# Side-chain replacements in a minibinder against a mycobacterial polyketide cyclase family protein

The target is a Mycobacteriaceae protein described as "polyketide cyclase / dehydrase and lipid transport", possibly represented here by a single domain.

Target sequence: MILLERSFAYTPLHVWGVMVDPDLWSLHTTGFRPEVGCEYRITHPAILGTRLLGTGDCTVVAADPGELLSVELVGAVREGDPARWTISHRLTAEDAATTLTTYLEGVDINDHSEKVLMRIVAESTARSAHLLGERLAKSPNANRAAPHSEQKNTPELR

Starting minibinder, 72 residues: GRIIRVELTAEEAEEFGRRAIARGGEDIIEIYIRDPEDSSDEIIDRAAKLIALILAESEKPERFRIALLNEQ

Computed backbone of the complex, before any changes:
């Protein structure tokens, strides 16, 4: 299930460097690092009428710079099986731009509480993508992407 | 802190939420969203937008509790 696709006029590694900033993600997170095996927690407001408790335990399961960040989310619930999702952020180079594709796996769309949590994640993802664009424009190494096929951009990682 | 409980339309809840975030403090903020013109899916979408705002702008999202009311 694709939540978001958005293009940025920056290289994949530049987008990656801004994207992995813990302050970017609108879901309130503590302890995130872009390293496979990193465990961290998200919190959100309690939602009356759902089985959601307002926390989720997250594990980074892929962290490939400039390519893929994937996180497994286990949403805490008061009863029944927890929501167990994989949230993936893929970066794809396209000529002079990078496309970010954010997608979910493992969602039970027939479960009311998972449907509510999915909507929260979708809205938070949209806000984070907007902030990502703003931060890219303010980056000290912000540059307009050159045509990808014509030459190498500056190779140094900061 | 005390519990501040309000029942608001989705539009009112967004404005109230922004003010509660800006004011800060330790009070528990319970927002009951009632919109007689919206379906359950529309109320979920509006609540998700408010929750995403709280997550983006509040230092302490656990202060907030959201209830979805679909009456009338």
């Amino acid at each position: 299930m694709i939540l978001l696709e958005r293009s940025f006029a920056y290289t994949p590694l530049h987008v990656w460097g801004v994207m992995v900033d813990p302050d970017l993600w609108s879901l309130h997170t503590t302890g995130f690092r872009p390293e496979v095996g990193c465990e961290y927690r998200i919190t959100h407001p309690a939602i009356l009428g759902t089985r959601l408790l307002g926390t989720g335990d997250c594990t980074v399961v892929a962290a490939d710079p400039g390519e893929l960040l994937s996180v497994e989310l286990v949403g805490a619930v008061r009863e029944g099986d927890p929501a167990r999702w994989t949230i993936s952020h893929r970066l794809t180079a396209e000529d002079a731009a990078t496309t970010l594709t954010t997608y979910l796996e493992g969602v039970d769309i027939n479960d009311h509480s998972e449907k509510v949590l999915m909507r929260i994640v979708a809205e938070s993802t949209a806000r984070s993508a907007h902030l990502l664009g703003e931060r890219l424009a303010k980056s000290p190494n912000a540059n307009r992407a050159a045509p990808h096929s014509e030459q190498k951009n500056t190779p140094e990682l900061r | 802190g005390r519990i501040i409980r309000v029942e608001l339309t989705a539009e009112e809840a967004e404005e109230f939420g922004r003010r509660a975030i800006a004011r800060g403090g330790e009070d528990i903020i319970e927002i009951y969203i009632r919109d007689p013109e919206d379906s359950s899916d529309e109320i979920i979408d509006r609540a998700a937008k408010l929750i995403a705002l709280i997550l983006a702008e509040s230092e302490k999202p656990e202060r907030f509790r959201i209830a979805l009311l679909n009456e009338q």

The site combines a helical face of the target, bearing R119, I120, E123, S124 and R127, with a loop running from H44 to L48 and a neighbouring loop from S26 to H28. In the starting design, binder helix 2 lies against the helical face and reaches target P45, while binder strand 3 forms backbone hydrogen bonds with target A46 and L48.

All structures, and all judgements of whether binding rises, falls or holds, are computed rather than measured. Each trial modifies the baseline, meaning the best design so far, and only an improvement is carried forward.

## Helix 2, strand 3 and the surface around target P45

Trial 1. Variant A52V is predicted to preserve affinity. Binder A52, in helix 2, rests against target E123 and S124, and valine extends this contact to I120. Binder A56 also meets target R127, but binder K49 loses its salt bridge to E123, and binder I54 and F64 lose contact with P45. The gains and losses may cancel, and the starting design remains the baseline.

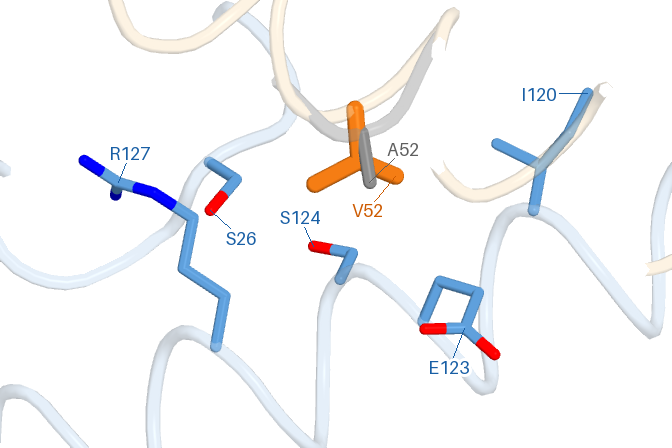
A52V near target I120, E123 and S124, with the old side chain in gray, the new one in orange and target residues in blue. Only one of the repeated predictions is pictured each time, with dashes for its possible hydrogen bonds; the text counts only contacts that most of the models share.

Trial 2. Introducing L55N into the binder lowers its predicted affinity for the target. Binder L55, further along helix 2, lies against target H44 and P45. Asparagine touches L27 and H44 instead, and binder L68 parts from target I47. A polar amide is costly to remove from water, and this one gains no hydrogen bond to the target, which may explain the decline. Leucine stays.

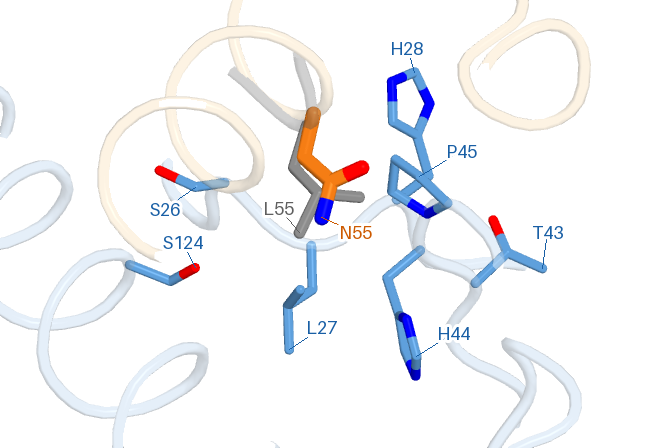
L55N among target L27, H28, H44 and P45.

Trial 3. The binder with F64D is expected to bind far less avidly than the baseline. Binder F64, in strand 3, sets its ring against target P45 and forms a backbone hydrogen bond with A46. The aspartate variant cannot be placed reliably on the target, so its contacts are unknown. Aromatic rings pair well with proline, and a small charged group probably removes that support beside the backbone pairing. The replacement is dropped.

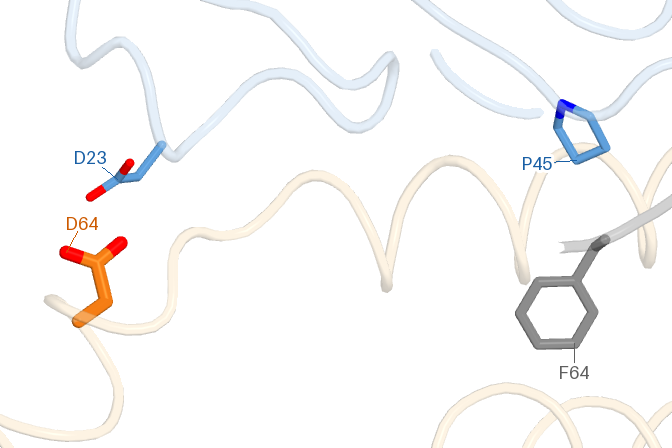
F64D laid onto the earlier design's pose, with target D23 and P45.

Trial 4. In the K49A/L55A/R63K variant, the binder's modelled hold on the target is essentially unchanged. In helix 2, A49 still touches target E123, but gives up both the salt bridge to it and an unfavourable closeness to the positive R119. Binder A55 contacts target L27 and H44 and forms a backbone hydrogen bond with H28. Its neighbour A56 bonds to the backbone of target S26 and touches R127. Binder loop position 63 has no lasting contact with either side chain.

Elsewhere, binder D41 loses its salt bridge to target K115, and binder L68 leaves target I47. New hydrogen bonds may be offsetting lost charge pairs, although this trial alone cannot separate the replacements. The baseline stands.

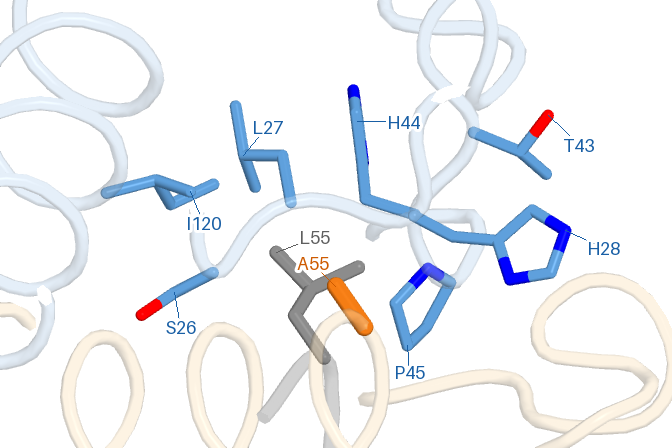
L55A, one of this trial's replacements, with target S26, L27, H28 and H44.

Trial 5. Relative to the baseline, A67L is predicted to bind worse. Binder position 67, in strand 3, touches target L48 as either alanine or leucine. The extra bulk finds no new partner, but the contacts do not show why it is harmful. Alanine is retained.

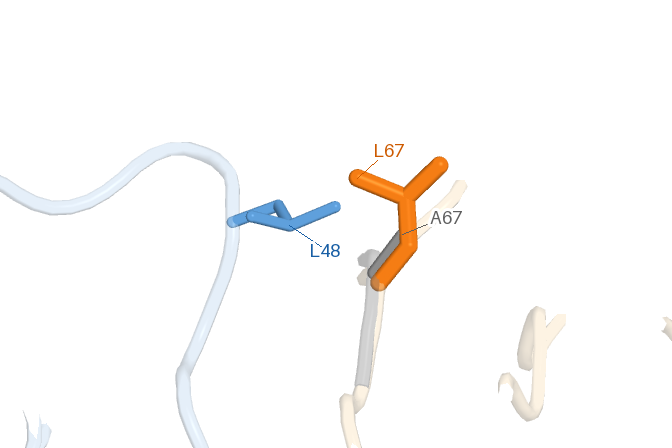
A67L beside target L48.

Trial 6. Variant I29V/I51K/A52V is computed to lower affinity sharply. Binder I29, in strand 2, has no persistent target contact, whereas I51, in helix 2, sits among the nonpolar target residues P45, I47 and I120. No dependable bound arrangement emerges for the variant. Since A52V alone is about neutral, burial of a lysine charge at position 51 is the likeliest cause, though I51K is not tested separately. None of these replacements is kept.

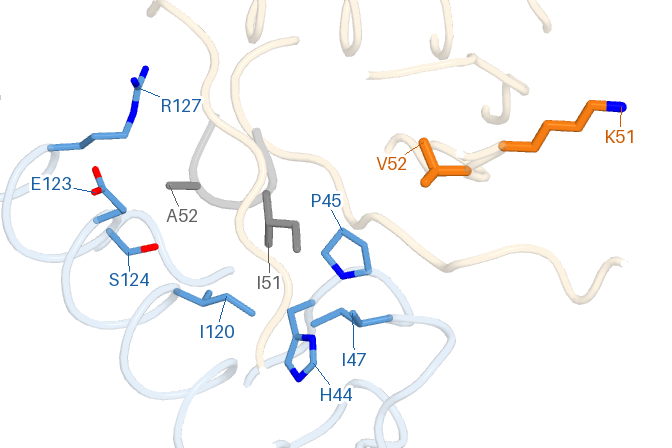
I51K and A52V laid onto the earlier design's pose, with target P45, I47, I120, E123 and S124.

Trial 7. Introducing L55A alone raises the binder's predicted affinity. Alanine exchanges leucine's contact with target P45 for one with L27 and keeps H44, while binder L68 loses target I47. As in trial 4, backbone hydrogen bonds join binder A55 to target H28 and binder A56 to target S26.

A smaller side chain plausibly lets this part of the helix approach the target loop closely enough for the main chains to pair. The neutral result of trial 4 now suggests that K49A and R63K, taken together, carry a cost. L55A enters the baseline.

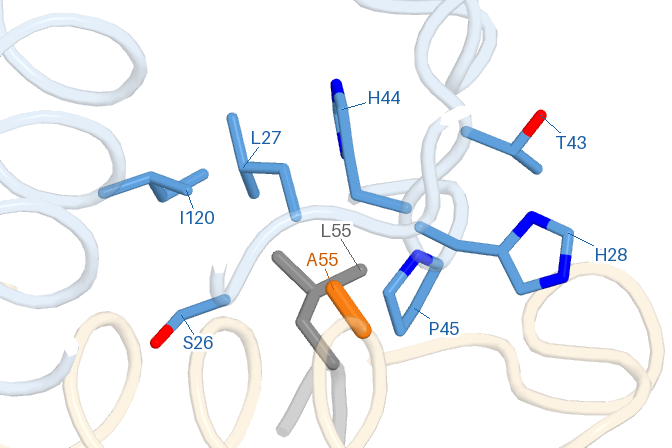
L55A with target S26, L27, H28, H44 and P45.

## Strand 3, the preceding loop and the flanks of helix 2

Trial 8. The binder with L68H is expected to bind less avidly than the new baseline. Binder L68, in strand 3, now only grazes target L48, and histidine makes no lasting contact. So small a change at the interface hardly explains the result, and leucine may instead matter for the binder's own packing. L68 stays.

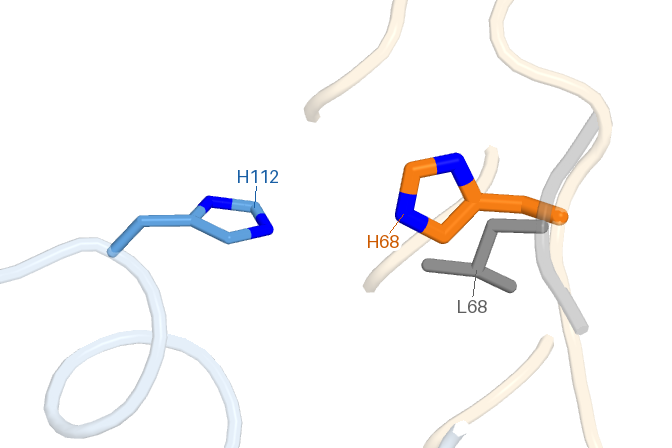
L68H with target H112.

Trial 9. In the P61S variant, the binder's computed hold on the target is weaker. Binder P61, in the loop before strand 3, nestles against target H28, T43 and H44. Serine keeps H44 and hydrogen-bonds to T43, including its backbone. However, binder A55 loses target L27, and the backbone bonds to target H28 and S26 disappear. The rigid proline ring probably positions the nearby helix, a service that the new hydrogen bonds do not replace. Proline is retained.

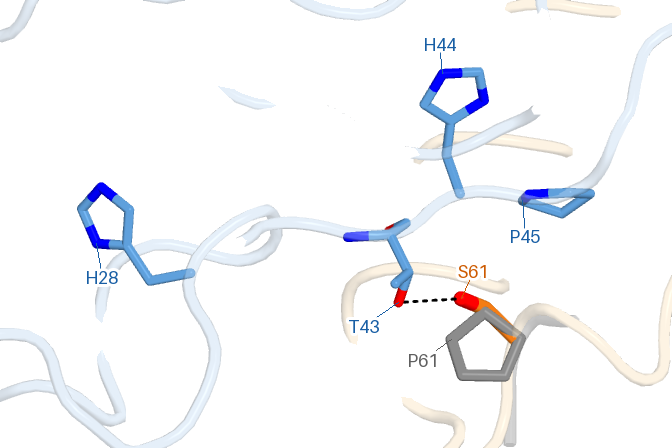
P61S among target H28, T43, H44 and P45.

Trial 10. Relative to the baseline, L53R is predicted to bind about the same. Leucine and arginine at this helix 2 position both merely brush target R127. Such marginal contact may be why a like charge is tolerated. The replacement is not adopted.

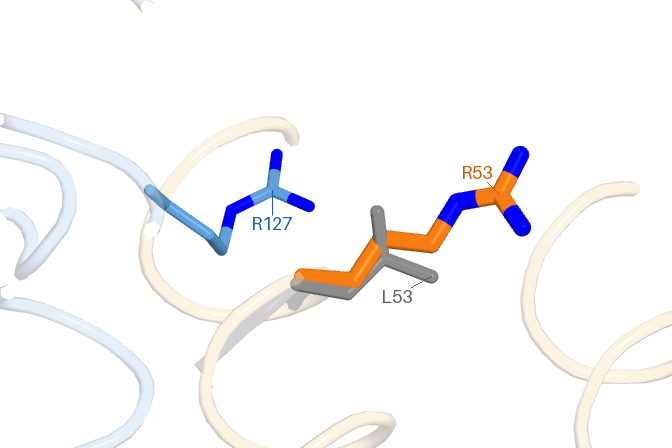
L53R near target R127.

Trial 11. Variant A67F is predicted to lower affinity. Phenylalanine touches target L48, as alanine does, and binder L68 regains target I47, but the backbone hydrogen bond between binder F64 and target A46 is lost. Together with A67L, this suggests that bulk at position 67 hinders the seating of strand 3 along the target loop. Alanine again stays.

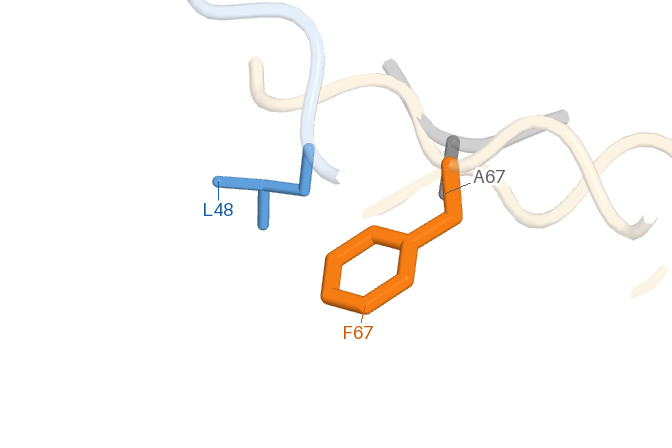
A67F beside target L48.

Trial 12. Introducing I43L into the binder keeps its predicted affinity about level. Although position 43 belongs to helix 2, neither isomer makes sustained contact with the target, consistent with a neutral exchange. The baseline keeps isoleucine.

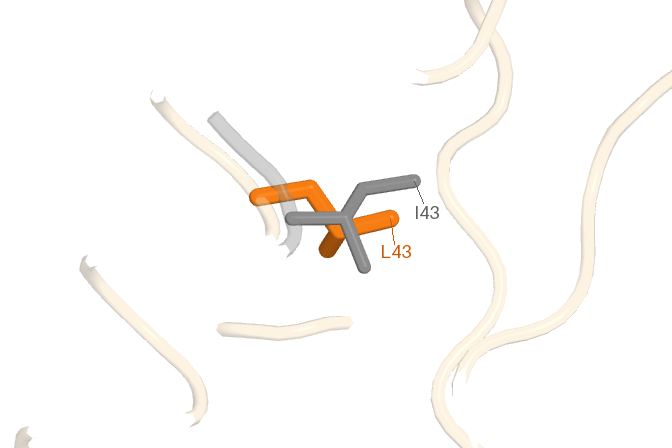
I43L, with no target residue close enough to be drawn.

## Helix 2 and its surroundings, from target R119 to H28

Trial 13. The binder with D41E/A52V/E59G is expected to bind more avidly than the baseline. Binder D41, early in helix 2, has a salt bridge and a backbone hydrogen bond to target R119 in the baseline, whereas E41 only skims that residue. Binder V52 adds target I120 and R127 to alanine's contacts with E123 and S124. Binder loop position 59 stays at the fringe of target H28, and binder I66 gains contact with target P45.

Fuller packing by valine against the target helix is a plausible contribution. Yet A52V alone is neutral in the starting design, so no single replacement can take the credit. All three are carried forward.

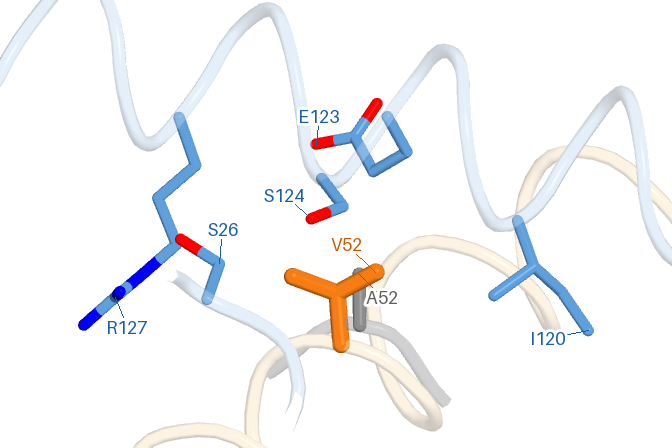
A52V, one of this trial's replacements, with target I120, E123, S124 and R127.

Trial 14. In the D38L variant, the binder's modelled hold on the target is stronger. Binder position 38 lies in the loop before helix 2 and has no stable target contact as either residue. The contacts do not explain the gain, which might reflect a change in loop conformation or overall charge. D38L joins the baseline.

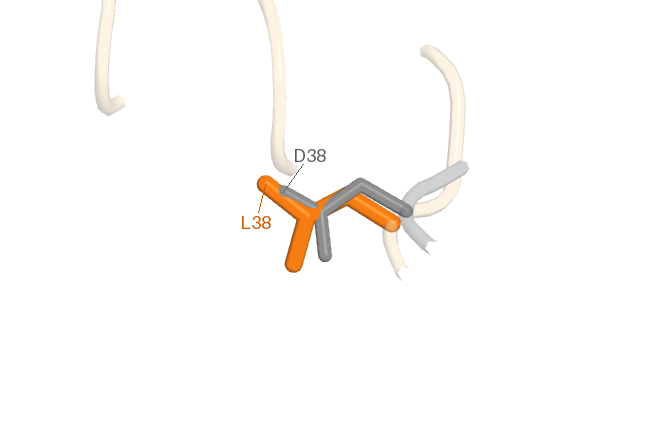
D38L, with no target residue near enough to appear.

Trial 15. Relative to the baseline, E41Y is predicted to bind about equally well. In the current baseline, binder E41 forms a salt bridge with target R119. Tyrosine instead lies against that arginine, accompanied by a backbone hydrogen bond. Arginine can partner both carboxylates and aromatic rings, so one interaction may compensate for the other. Glutamate stays.

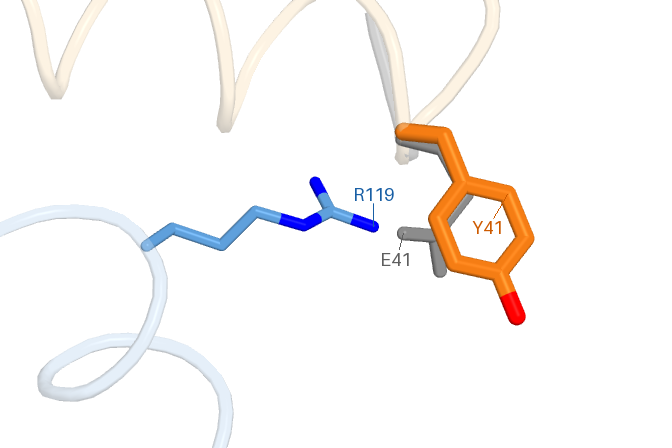
E41Y beside target R119.

Trial 16. Variant E30W/A55M/E71Y is computed to lower affinity. In binder strand 2, W30 turns a glancing contact with target L48 into a fuller one, while binder R65 loses its contact with L48. Binder M55 still touches target L27 and H44 but lacks the backbone bond to H28. Near the binder's C terminus, loop residue E71 touches and hydrogen-bonds to target H112, and tyrosine does neither.

Methionine thus resembles leucine and asparagine in missing the H28 bond, which fits a size limit at position 55. The other replacements may share responsibility for the decline, and none is kept.

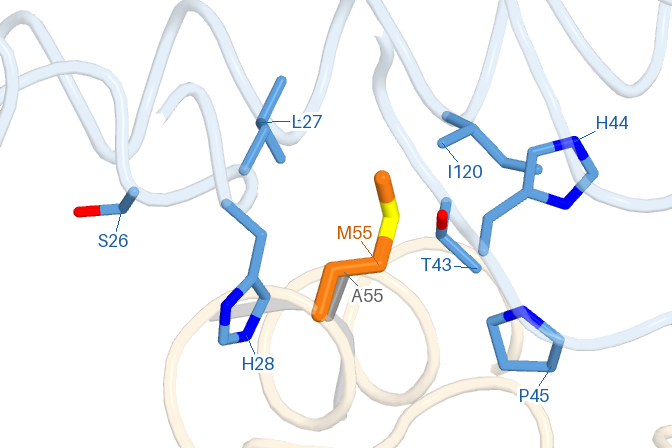
A55M, one of this trial's replacements, with target S26, L27, H28 and H44.

Trial 17. Introducing A48Y into the binder lowers its predicted affinity. Binder A48, in the middle of helix 2, fits against target R119 and I120. Tyrosine also reaches target V116, as does binder L68, and binder Y32 meets target L48. In exchange, target R119 loses its salt bridge with binder E41 and its contact with I44, and binder V52 parts from target I120. The large ring probably shifts the helices out of their close fit. Alanine is retained.

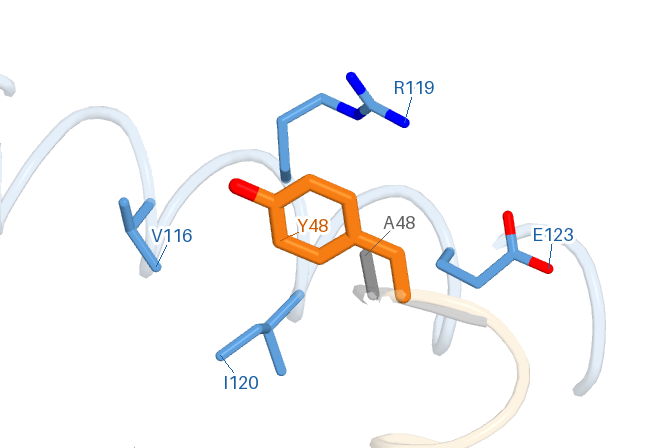
A48Y against target V116, R119, I120 and E123.

## The interface as a whole

The best design is the baseline established in trial 14. It carries D38L/D41E/A52V/L55A/E59G, has a confidently modelled interface and is predicted to bind far better than the starting design.

Final sequence: GRIIRVELTAEEAEEFGRRAIARGGEDIIEIYIRDPELSSEEIIDRAAKLIVLIAAESGKPERFRIALLNEQ

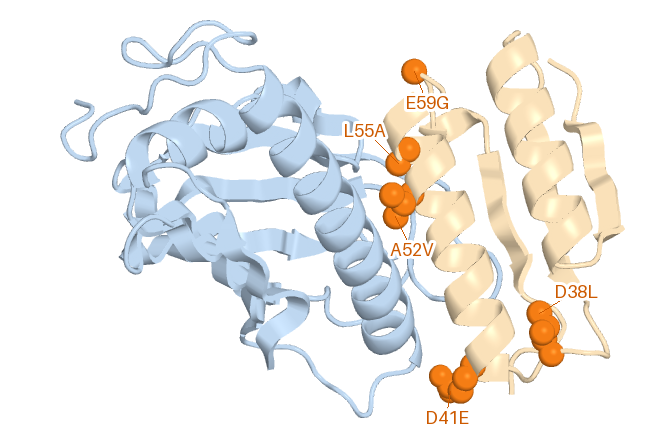
The final complex, with the target in pale blue, the binder in pale orange and the side chains that differ from the start as orange spheres.

The predictions favour a nonpolar centre around target P45, I47 and I120, supplied by an aromatic residue at binder position 64 and aliphatic ones at 51, 54 and 66. Backbone hydrogen bonds flank this centre, joining binder F64 and I66 to the target's A46–L48 stretch, and binder A55 and A56 to target H28 and S26. Alanine is the preferred residue among those tried at binder positions 48, 55 and 67, as are proline at 61 and leucine at 68. Valine fits at 52, and leucine is favoured at 38 without an evident contact.

Around the centre, the favoured design complements the target's polar groups. Binder E41 and D45 pair with target R119, K49 with target E123 and E57 with target R127, while E71 hydrogen-bonds to target H112. Binder positions 41, 43 and 53 tolerate the alternatives tried.

The predictions argue most strongly against charge in the nonpolar centre, at binder position 64 and probably 51. They also disfavour bulk at 48, 55 and 67, where this target appears to reward close approach more than added side-chain surface.